Q: How does a small helical binder grip a surface where hydrophobic side chains lie among acidic ones and exposed backbone? Covering the first sheds water favorably, but covering the others costs energy unless they find polar partners. The target is a PIN domain-containing protein from Streptomycetaceae.

Target sequence: MQRITTAYQDLRHPRRSFARTIARTGPYRDLVGELGSLAELVDDTDIDCDVCFSYLLEAAVPVLVRISMVGPYAVLARAGQDGRIELITGDRDCRSDLERSALHVLLRHQVMVLSADQLEHPVALDLPEIDRPTVHHALFSPEDGIRPW

Starting minibinder, 74 residues: MKTLFELVKEAVEKGKEYGAPPILVINRIKMIIKESGNEEAMEFFERQKDELKRLLKQGRYDEAIEILKELENM

Backbone model:
């Protein structure tokens, strides 16, 4: 909660202006460079809707990486041919060297990879279109988030 | 035997069904076209990919499919 309060300032009237400032700062430039050395990296960041950096690592089984602008938290997931996603939260979840390497890049940069239970945890953030705001809404997608699962 | 358009249309329809992140649908379309070896189709995709992603983000799947229908002419 404290990182959410620091970023949004007013939990009853949350403002996302911090996202553009954080994006200009480039706090994960080195991390992203390491991810780009693993595979072709596509920047999917949506500064208008989200409060996270979003990247796709192209491969036979693509890897989605999202890094919060609120704090050092990430979502790491693999994608199937039909667009279903599965979370990767530890080494035992990894099915490829790409997935394992992406996980280790995040961990080396001291970014915490969140589980489904952590992402679904409720938060006290008043989002106008969200009836029951969660950690996922607050850290990544406050308007209409991609479900990581 | 499915045509290139039929394959990418299916990718969009499955993305809609599962609520897939638009970037994953776009990536799947790219891979389908890449595997086909159709250079004209790839150039077309590269020109349209930003608009396709915008439409998918807005839930305008039928409009995205209509753009992709041009693949039938390639």
């Amino acid at each position: 909660m404290q990182r959410i309060t620091t970023a949004y300032q007013d939990l009853r009237h949350p403002r996302r202006s911090f996202a553009r400032t954080i994006a200009r700062t480039g706090p994960y430039r080195d991390l992203v460079g390491e991810l780009g050395s693993l595979a072709e990296l596509v920047d999917d960041t949506d500064i208008d809707c989200d409060v996270c950096f979003s990247y796709l690592l192209e491969a036979a089984v693509p890897v989605l990486v999202r890094i919060s602008m609120v704090g050092p938290y990430a979502v790491l997931a693999r994608a199937g041919q039909d667009g279903r996603i599965e979370l990767i939260t530890g080494d035992r979840d990894c099915r490829s060297d790409l997935e394992r390497s992406a996980l280790h890049v995040l961990l080396r940069h001291q970014v915490m990879v969140l589980s489904a239970d952590q992402l679904e945890h409720p938060v006290a953030l008043d989002l106008p279109e969200i009836d029951r705001p969660t950690v996922h809404h607050a850290l990544f997608s406050p308007e209409d988030g991609i479900r990581p699962w | 035997m499915k045509t290139l358009f039929e394959l990418v249309k299916e990718a969009v329809e499955k993305g809609k069904e599962y609520g897939a992140p638009p970037i994953l649908v776009i990536n799947r379309i790219k891979m389908i076209i890449k595997e086909s070896g159709n250079e004209e189709a790839m150039e077309f995709f590269e020109r349209q990919k930003d608009e396709l992603k915008r439409l998918l983000k807005q839930g305008r799947y039928d409009e995205a499919i209509e753009i992709l229908k041009e693949l039938e002419n390639m």

A: The site combines strand residues, including the target's L56, A79 and I85, with loops carrying its acidic D44, D46, E58 and D82. Every structure and binding outcome here is predicted rather than measured.

Q: What happens with R28S/K53H in the binder?

A: R28, on helix 2, grazes target Q81, while K53, on helix 3, forms a salt bridge with target D44. Predicted affinity is lower. H53 hardly reaches D44, and binder K57 loses its bridge to target D46, although binder N27 gains contact with target P62. Histidine, shorter and mostly neutral, probably replaces lysine poorly.

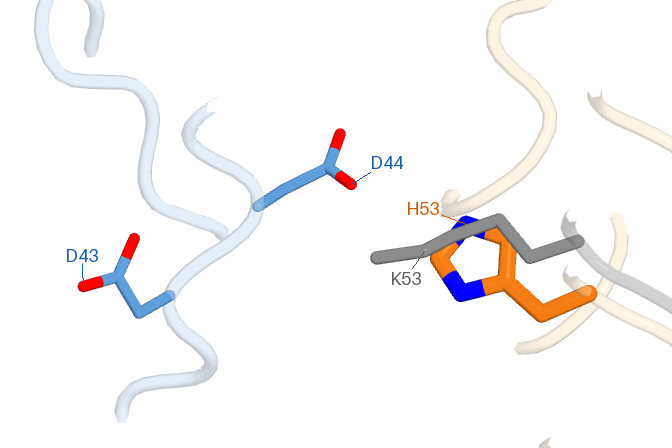
K53H is shown near target D43 and D44, with the old side chain gray, the new one orange and target residues blue. Only one of the repeated predictions is pictured each time, with dashes for its possible hydrogen bonds; the text counts only contacts that most of the models share.

Q: And R28M/K57R, changing that same R28 and the helix 3 lysine paired with target D46?

A: Predicted affinity is about the same, so the starting design remains the baseline. M28 rests against target G83, and R57 bridges to both D46 and D50. Keeping the positive charge may be what counts, since the added contacts bring no evident gain.

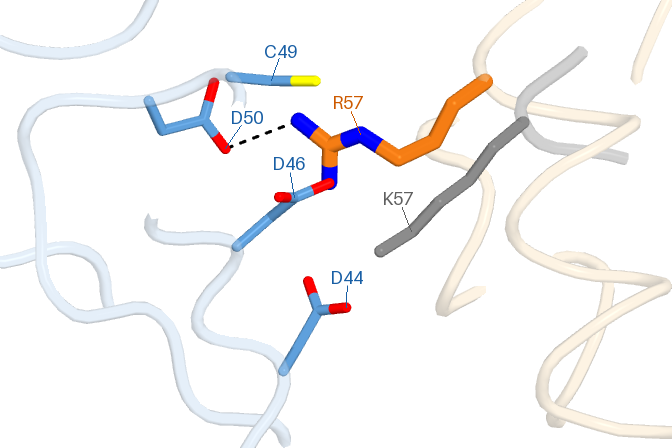
K57R is shown with target D44, D46 and D50.

Q: What about Y18E/I23H/K53H?

A: Y18, on helix 1, lies against target D82 and R84. I23, on helix 2, touches target L56 and D44, the partner of binder K53. This variant has far lower predicted affinity, and no reliable placement emerges. Losing two packing residues and a salt bridge together could explain it.

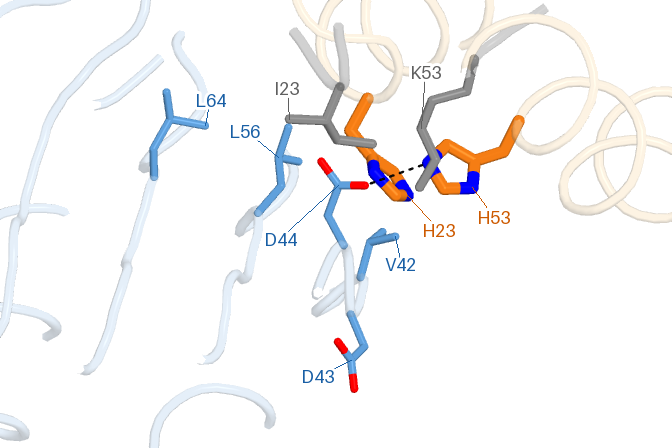
I23H/K53H is shown near target V42, D44 and L56.

Q: Suppose those two packing residues become lysines, in Y18K/I23K?

A: Again predicted affinity is much lower, with the binder's position uncertain. Positive charge might seem suited to an acidic site, but it apparently cannot stand in for the ring and branched hydrocarbon removed here.

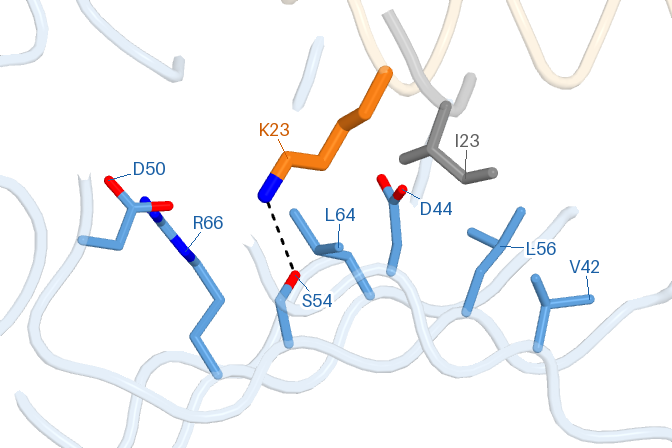
I23K is shown among target V42, D44, L56 and L64.

Q: How does Y18M/A20I/R47F fare?

A: Besides Y18's contacts with target D82 and R84, loop residue A20 touches target G83, while R47 on helix 3 has no stable partner. Predicted affinity comes out lower. M18 and I20 keep the same partners and F47 finds none, so the contacts leave the decline unexplained.

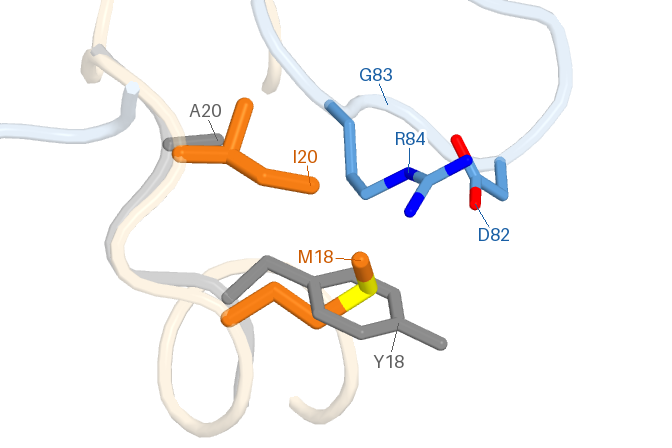
Y18M/A20I is shown beside target D82, G83 and R84.

Q: What does K14S/N27F do?

A: K14, on helix 1, brushes target D82, and N27, on helix 2, meets target L56. Predicted affinity is higher, making this the baseline. S14 hydrogen-bonds to the D82 backbone, while F27 spreads across target L56, E58 and P62. Either the small hydroxyl's fit or the ring's broader coverage could be responsible.

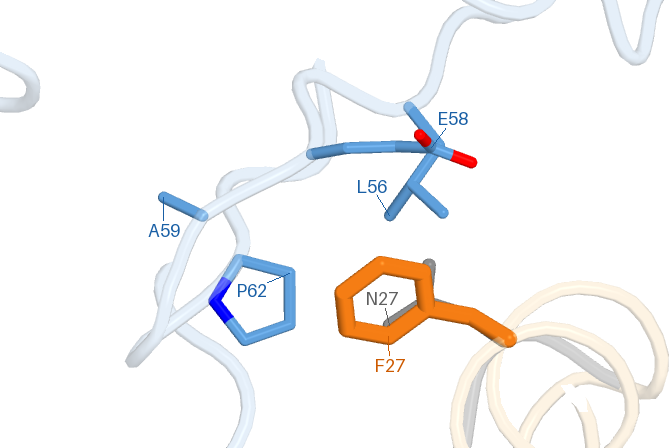
N27F is shown with target L56, E58, A59 and P62.

Q: From there, what about I23E/K53H, replacing the isoleucine against target D44 and L56 and the lysine paired with D44?

A: Predicted affinity is far lower, and the complex has no dependable arrangement. A plausible cause is placing a carboxylate near D44 while withdrawing that aspartate's positive partner.

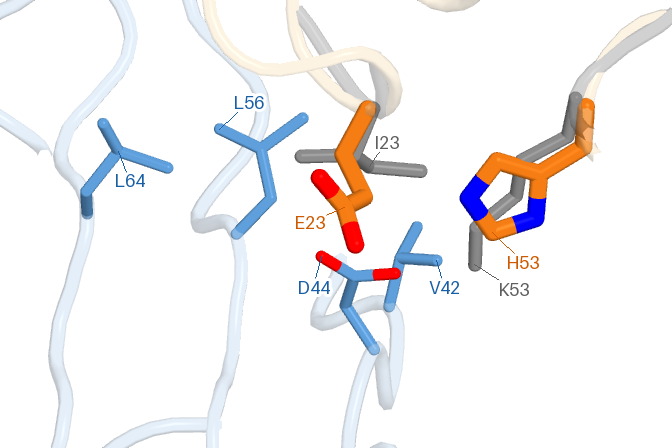
I23E/K53H is laid onto the baseline's pose, near target V42, D44 and L56.

Q: And Y18F/F27I?

A: In this baseline, Y18 lies against target D82 and R84 and hydrogen-bonds to R84, while F27 covers target L56, E58 and P62. The pair gives much lower predicted affinity. F18 keeps the packing without the hydrogen bond, I27 misses P62, and binder R28 leaves target Q81. Both the hydroxyl and the ring's reach may matter.

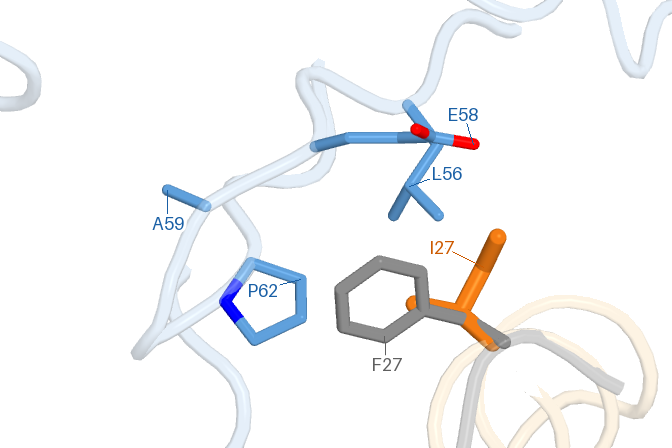
F27I is shown beside target L56, E58 and P62.

Q: What follows from G19S/F27M, which changes that ring and a loop glycine just grazing target I146?

A: Much lower predicted affinity. S19 contacts I146, and M27 retains the ring's partners. Binder P21 gains target L64 and P148, but binder Y18 and A20 lose target D82 and G83, respectively. The loop may shift unfavorably, or flexible methionine may pack less well than a rigid ring.

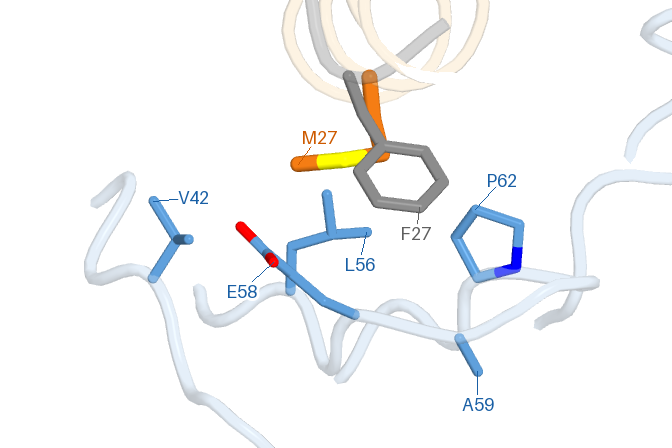
F27M is shown with target L56, E58 and P62.

Q: What about I23Y/K53H, at the isoleucine touching target D44 and L56 and the lysine bridging to D44?

A: Predicted affinity ends up far lower. Y23 adds contact with target V42 and hydrogen bonds to D44 and E58, but H53 only skims D44. Binder A20, P21 and K57 also lose their respective contacts with target G83, I85 and D46. The bulkier tyrosine may gain locally while displacing the rest of the binder.

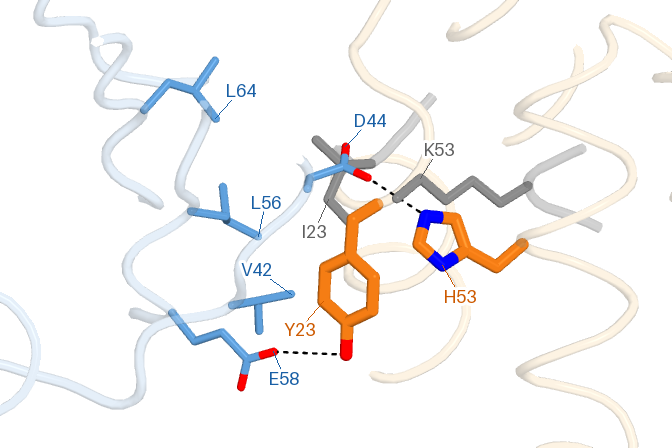
I23Y/K53H is shown among target V42, D44, L56 and E58.

Q: How about G19R/L24V?

A: G19 scarcely reaches target I146, and L24, on helix 2, sits against target A79 and I85. With higher predicted affinity, this variant becomes the baseline. R19 leans on I146, V24 keeps A79, and binder P21 gains target P148. Arginine's long hydrocarbon stem may add packing, or the smaller valine may let the loop settle.

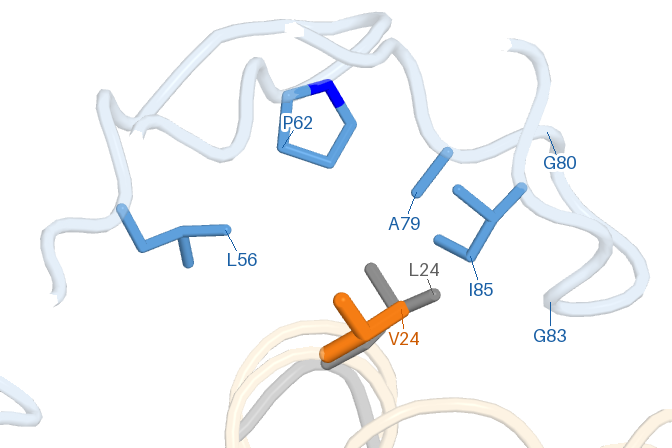
L24V is shown near target L56, A79 and I85.

Q: And K53D/K57N, replacing the lysines bridging to target D44 and D46?

A: Predicted affinity is far lower. D53 puts negative charge beside D44, and N57 has no lasting contact. Exchanging attraction for repulsion is the likely reason.

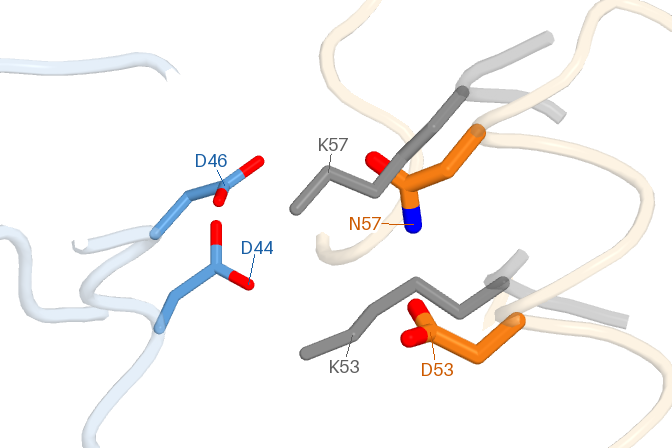
K53D/K57N is shown with target D44 and D46.

Q: What happens with S14Y/I23R/K53E?

A: S14 bonds to the target's D82 backbone, I23 touches its D44 and L56, and K53 pairs with D44. The result is much lower predicted affinity. Y14 loses the hydrogen bond, R23 trades L56 for target V42, and E53 sits near like-charged D44. The binder's loop also loses target G83, I146 and P148, suggesting that repulsion and bulk disturb the wider fit.

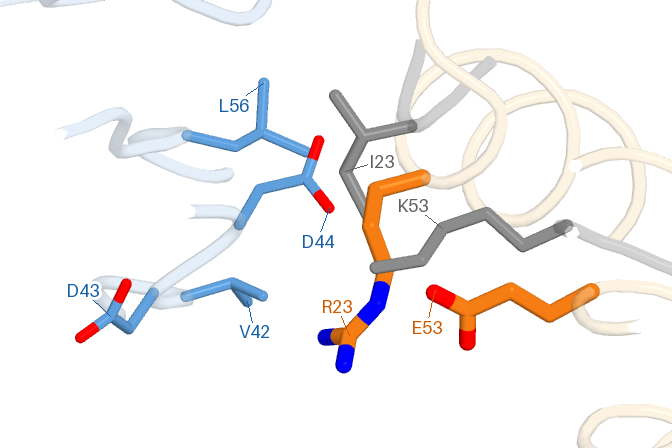
I23R/K53E is shown beside target V42, D44 and L56.

Q: R19E/I23R/V24A leaves the lysines alone, changing residues that touch target I146, D44 with L56, and A79, respectively. How does it compare?

A: Its predicted affinity is far lower, with no trustworthy pose to inspect. Stripping hydrocarbon from the interface's center probably hurts even when the lysines remain, though the charge reversal at binder position 19 could contribute.

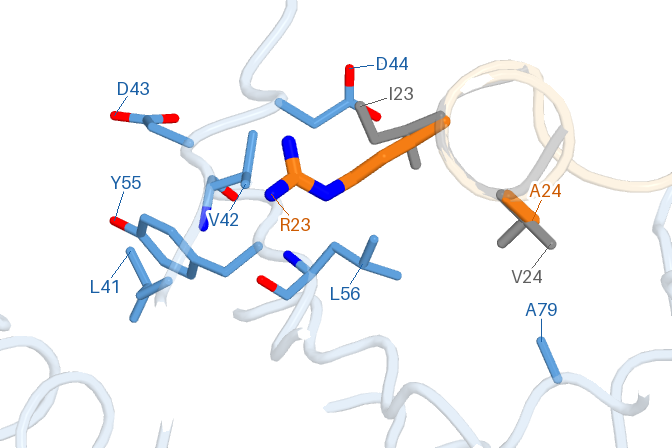
I23R/V24A is laid onto the baseline's pose, near target D44, L56 and A79.

Q: What about V24I/Q58E?

A: V24 touches target A79, while the binder's Q58, on helix 3, has no regular partner. Predicted affinity is essentially unchanged, and the baseline stays. I24 still meets A79 and the new glutamate makes no stable contact, so position 24 seems to have room for another carbon.

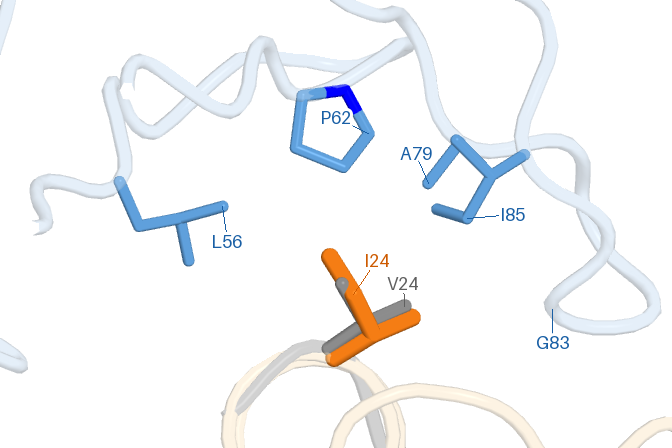
V24I is shown among target L56, A79 and I85.

Q: And A20G/F27Y?

A: A20 rests on target G83, and F27 here covers target L56, E58, A59 and P62. Predicted affinity is lower. Y27 hydrogen-bonds to the A59 backbone and binder R28 gains G83, but G20 loses its contact and binder Y18 leaves target D82. Removing alanine's methyl may loosen the loop, or burying the new hydroxyl may cost more than its bond returns.

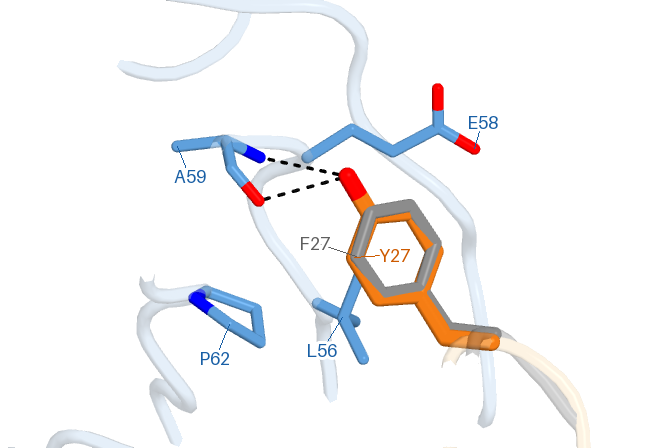
F27Y is shown with target L56, E58, A59 and P62.

Q: What does I23H/K30S do?

A: I23 lies against target D44 and L56, and K30, on helix 2, forms a salt bridge with target E58. These swaps leave predicted affinity far lower. H23 keeps only D44, S30 loses the bridge, and binder R28 loses a hydrogen bond to the target's Q81 backbone. Lost hydrophobic packing and lost charge pairing probably both contribute.

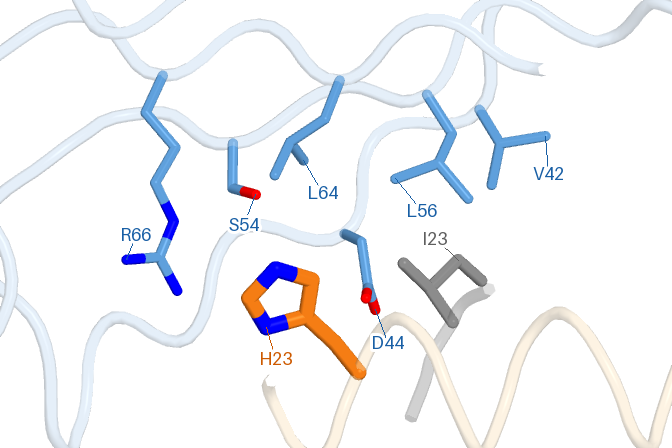
I23H is shown near target V42, D44 and L56.

Q: How does V24I/R28N/I32L fare?

A: All three sit on helix 2. V24 touches target A79, R28 contacts target Q81 and bonds to its backbone, and I32 has no steady partner. Predicted affinity is higher, so these swaps are kept. N28 hydrogen-bonds to the backbones of both target G80 and Q81, while I24 keeps A79 and L32 remains unengaged. Since V24I accompanies no change when paired with Q58E, the short amide's fit is a plausible explanation, though no variant isolates it.

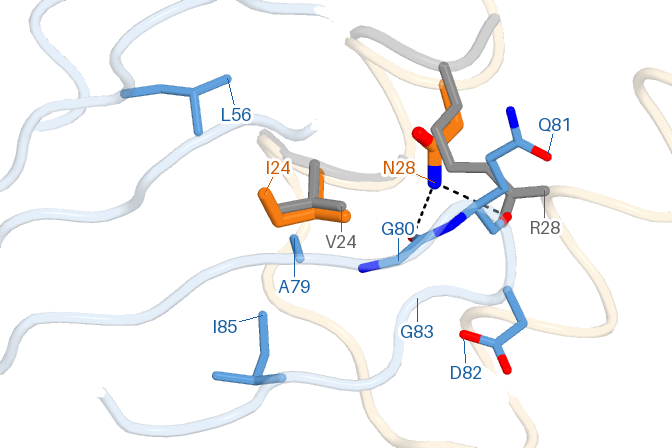
R28N/V24I is shown beside target A79, G80 and Q81.

Q: Which design is best overall?

A: The one carrying K14S/G19R/L24I/N27F/R28N/I32L, whose predicted affinity is far higher than the starting design's and whose interface is confidently modelled.

Its sequence: MKTLFELVKEAVESGKEYRAPPIIVIFNIKMLIKESGNEEAMEFFERQKDELKRLLKQGRYDEAIEILKELENM

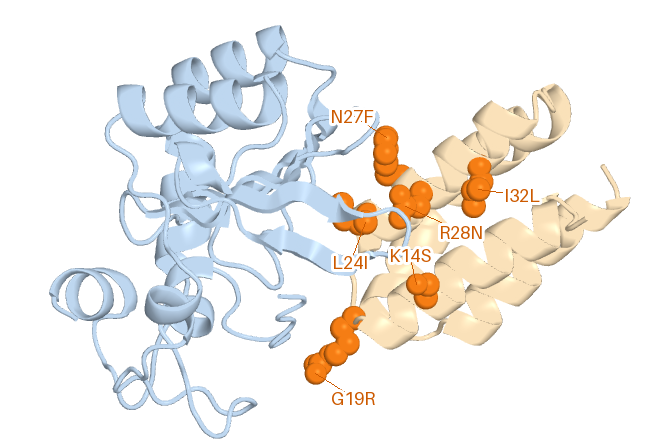
The whole final complex is shown with the target pale blue, the binder pale orange and side chains that differ from the start as orange spheres.

Q: What does this target want from a binder?

A: The predictions favor a hydrophobic center on helix 2: isoleucine at 23 against target L56 and D44, valine or isoleucine at 24 against A79, and phenylalanine at 27 across L56, E58 and P62. Around it, they favor positive side chains at binder positions 30, 53 and 57, paired with target E58, D44 and D46.

Along the target's G80 to R84 stretch, they favor short polar groups that bond to backbone, the binder's S14 and N28, with Y18 supplying a ring and a hydroxyl for R84. In the binder's loop, small A20 rests on target G83, and P21 on I85 and P148.

Because the swaps come in groups, individual preferences are inferences. Still, predicted affinity is lower in every variant that puts a charged or aromatic residue at 23, replaces F27, Y18 or A20, or removes the positive charge facing any of those three target acids.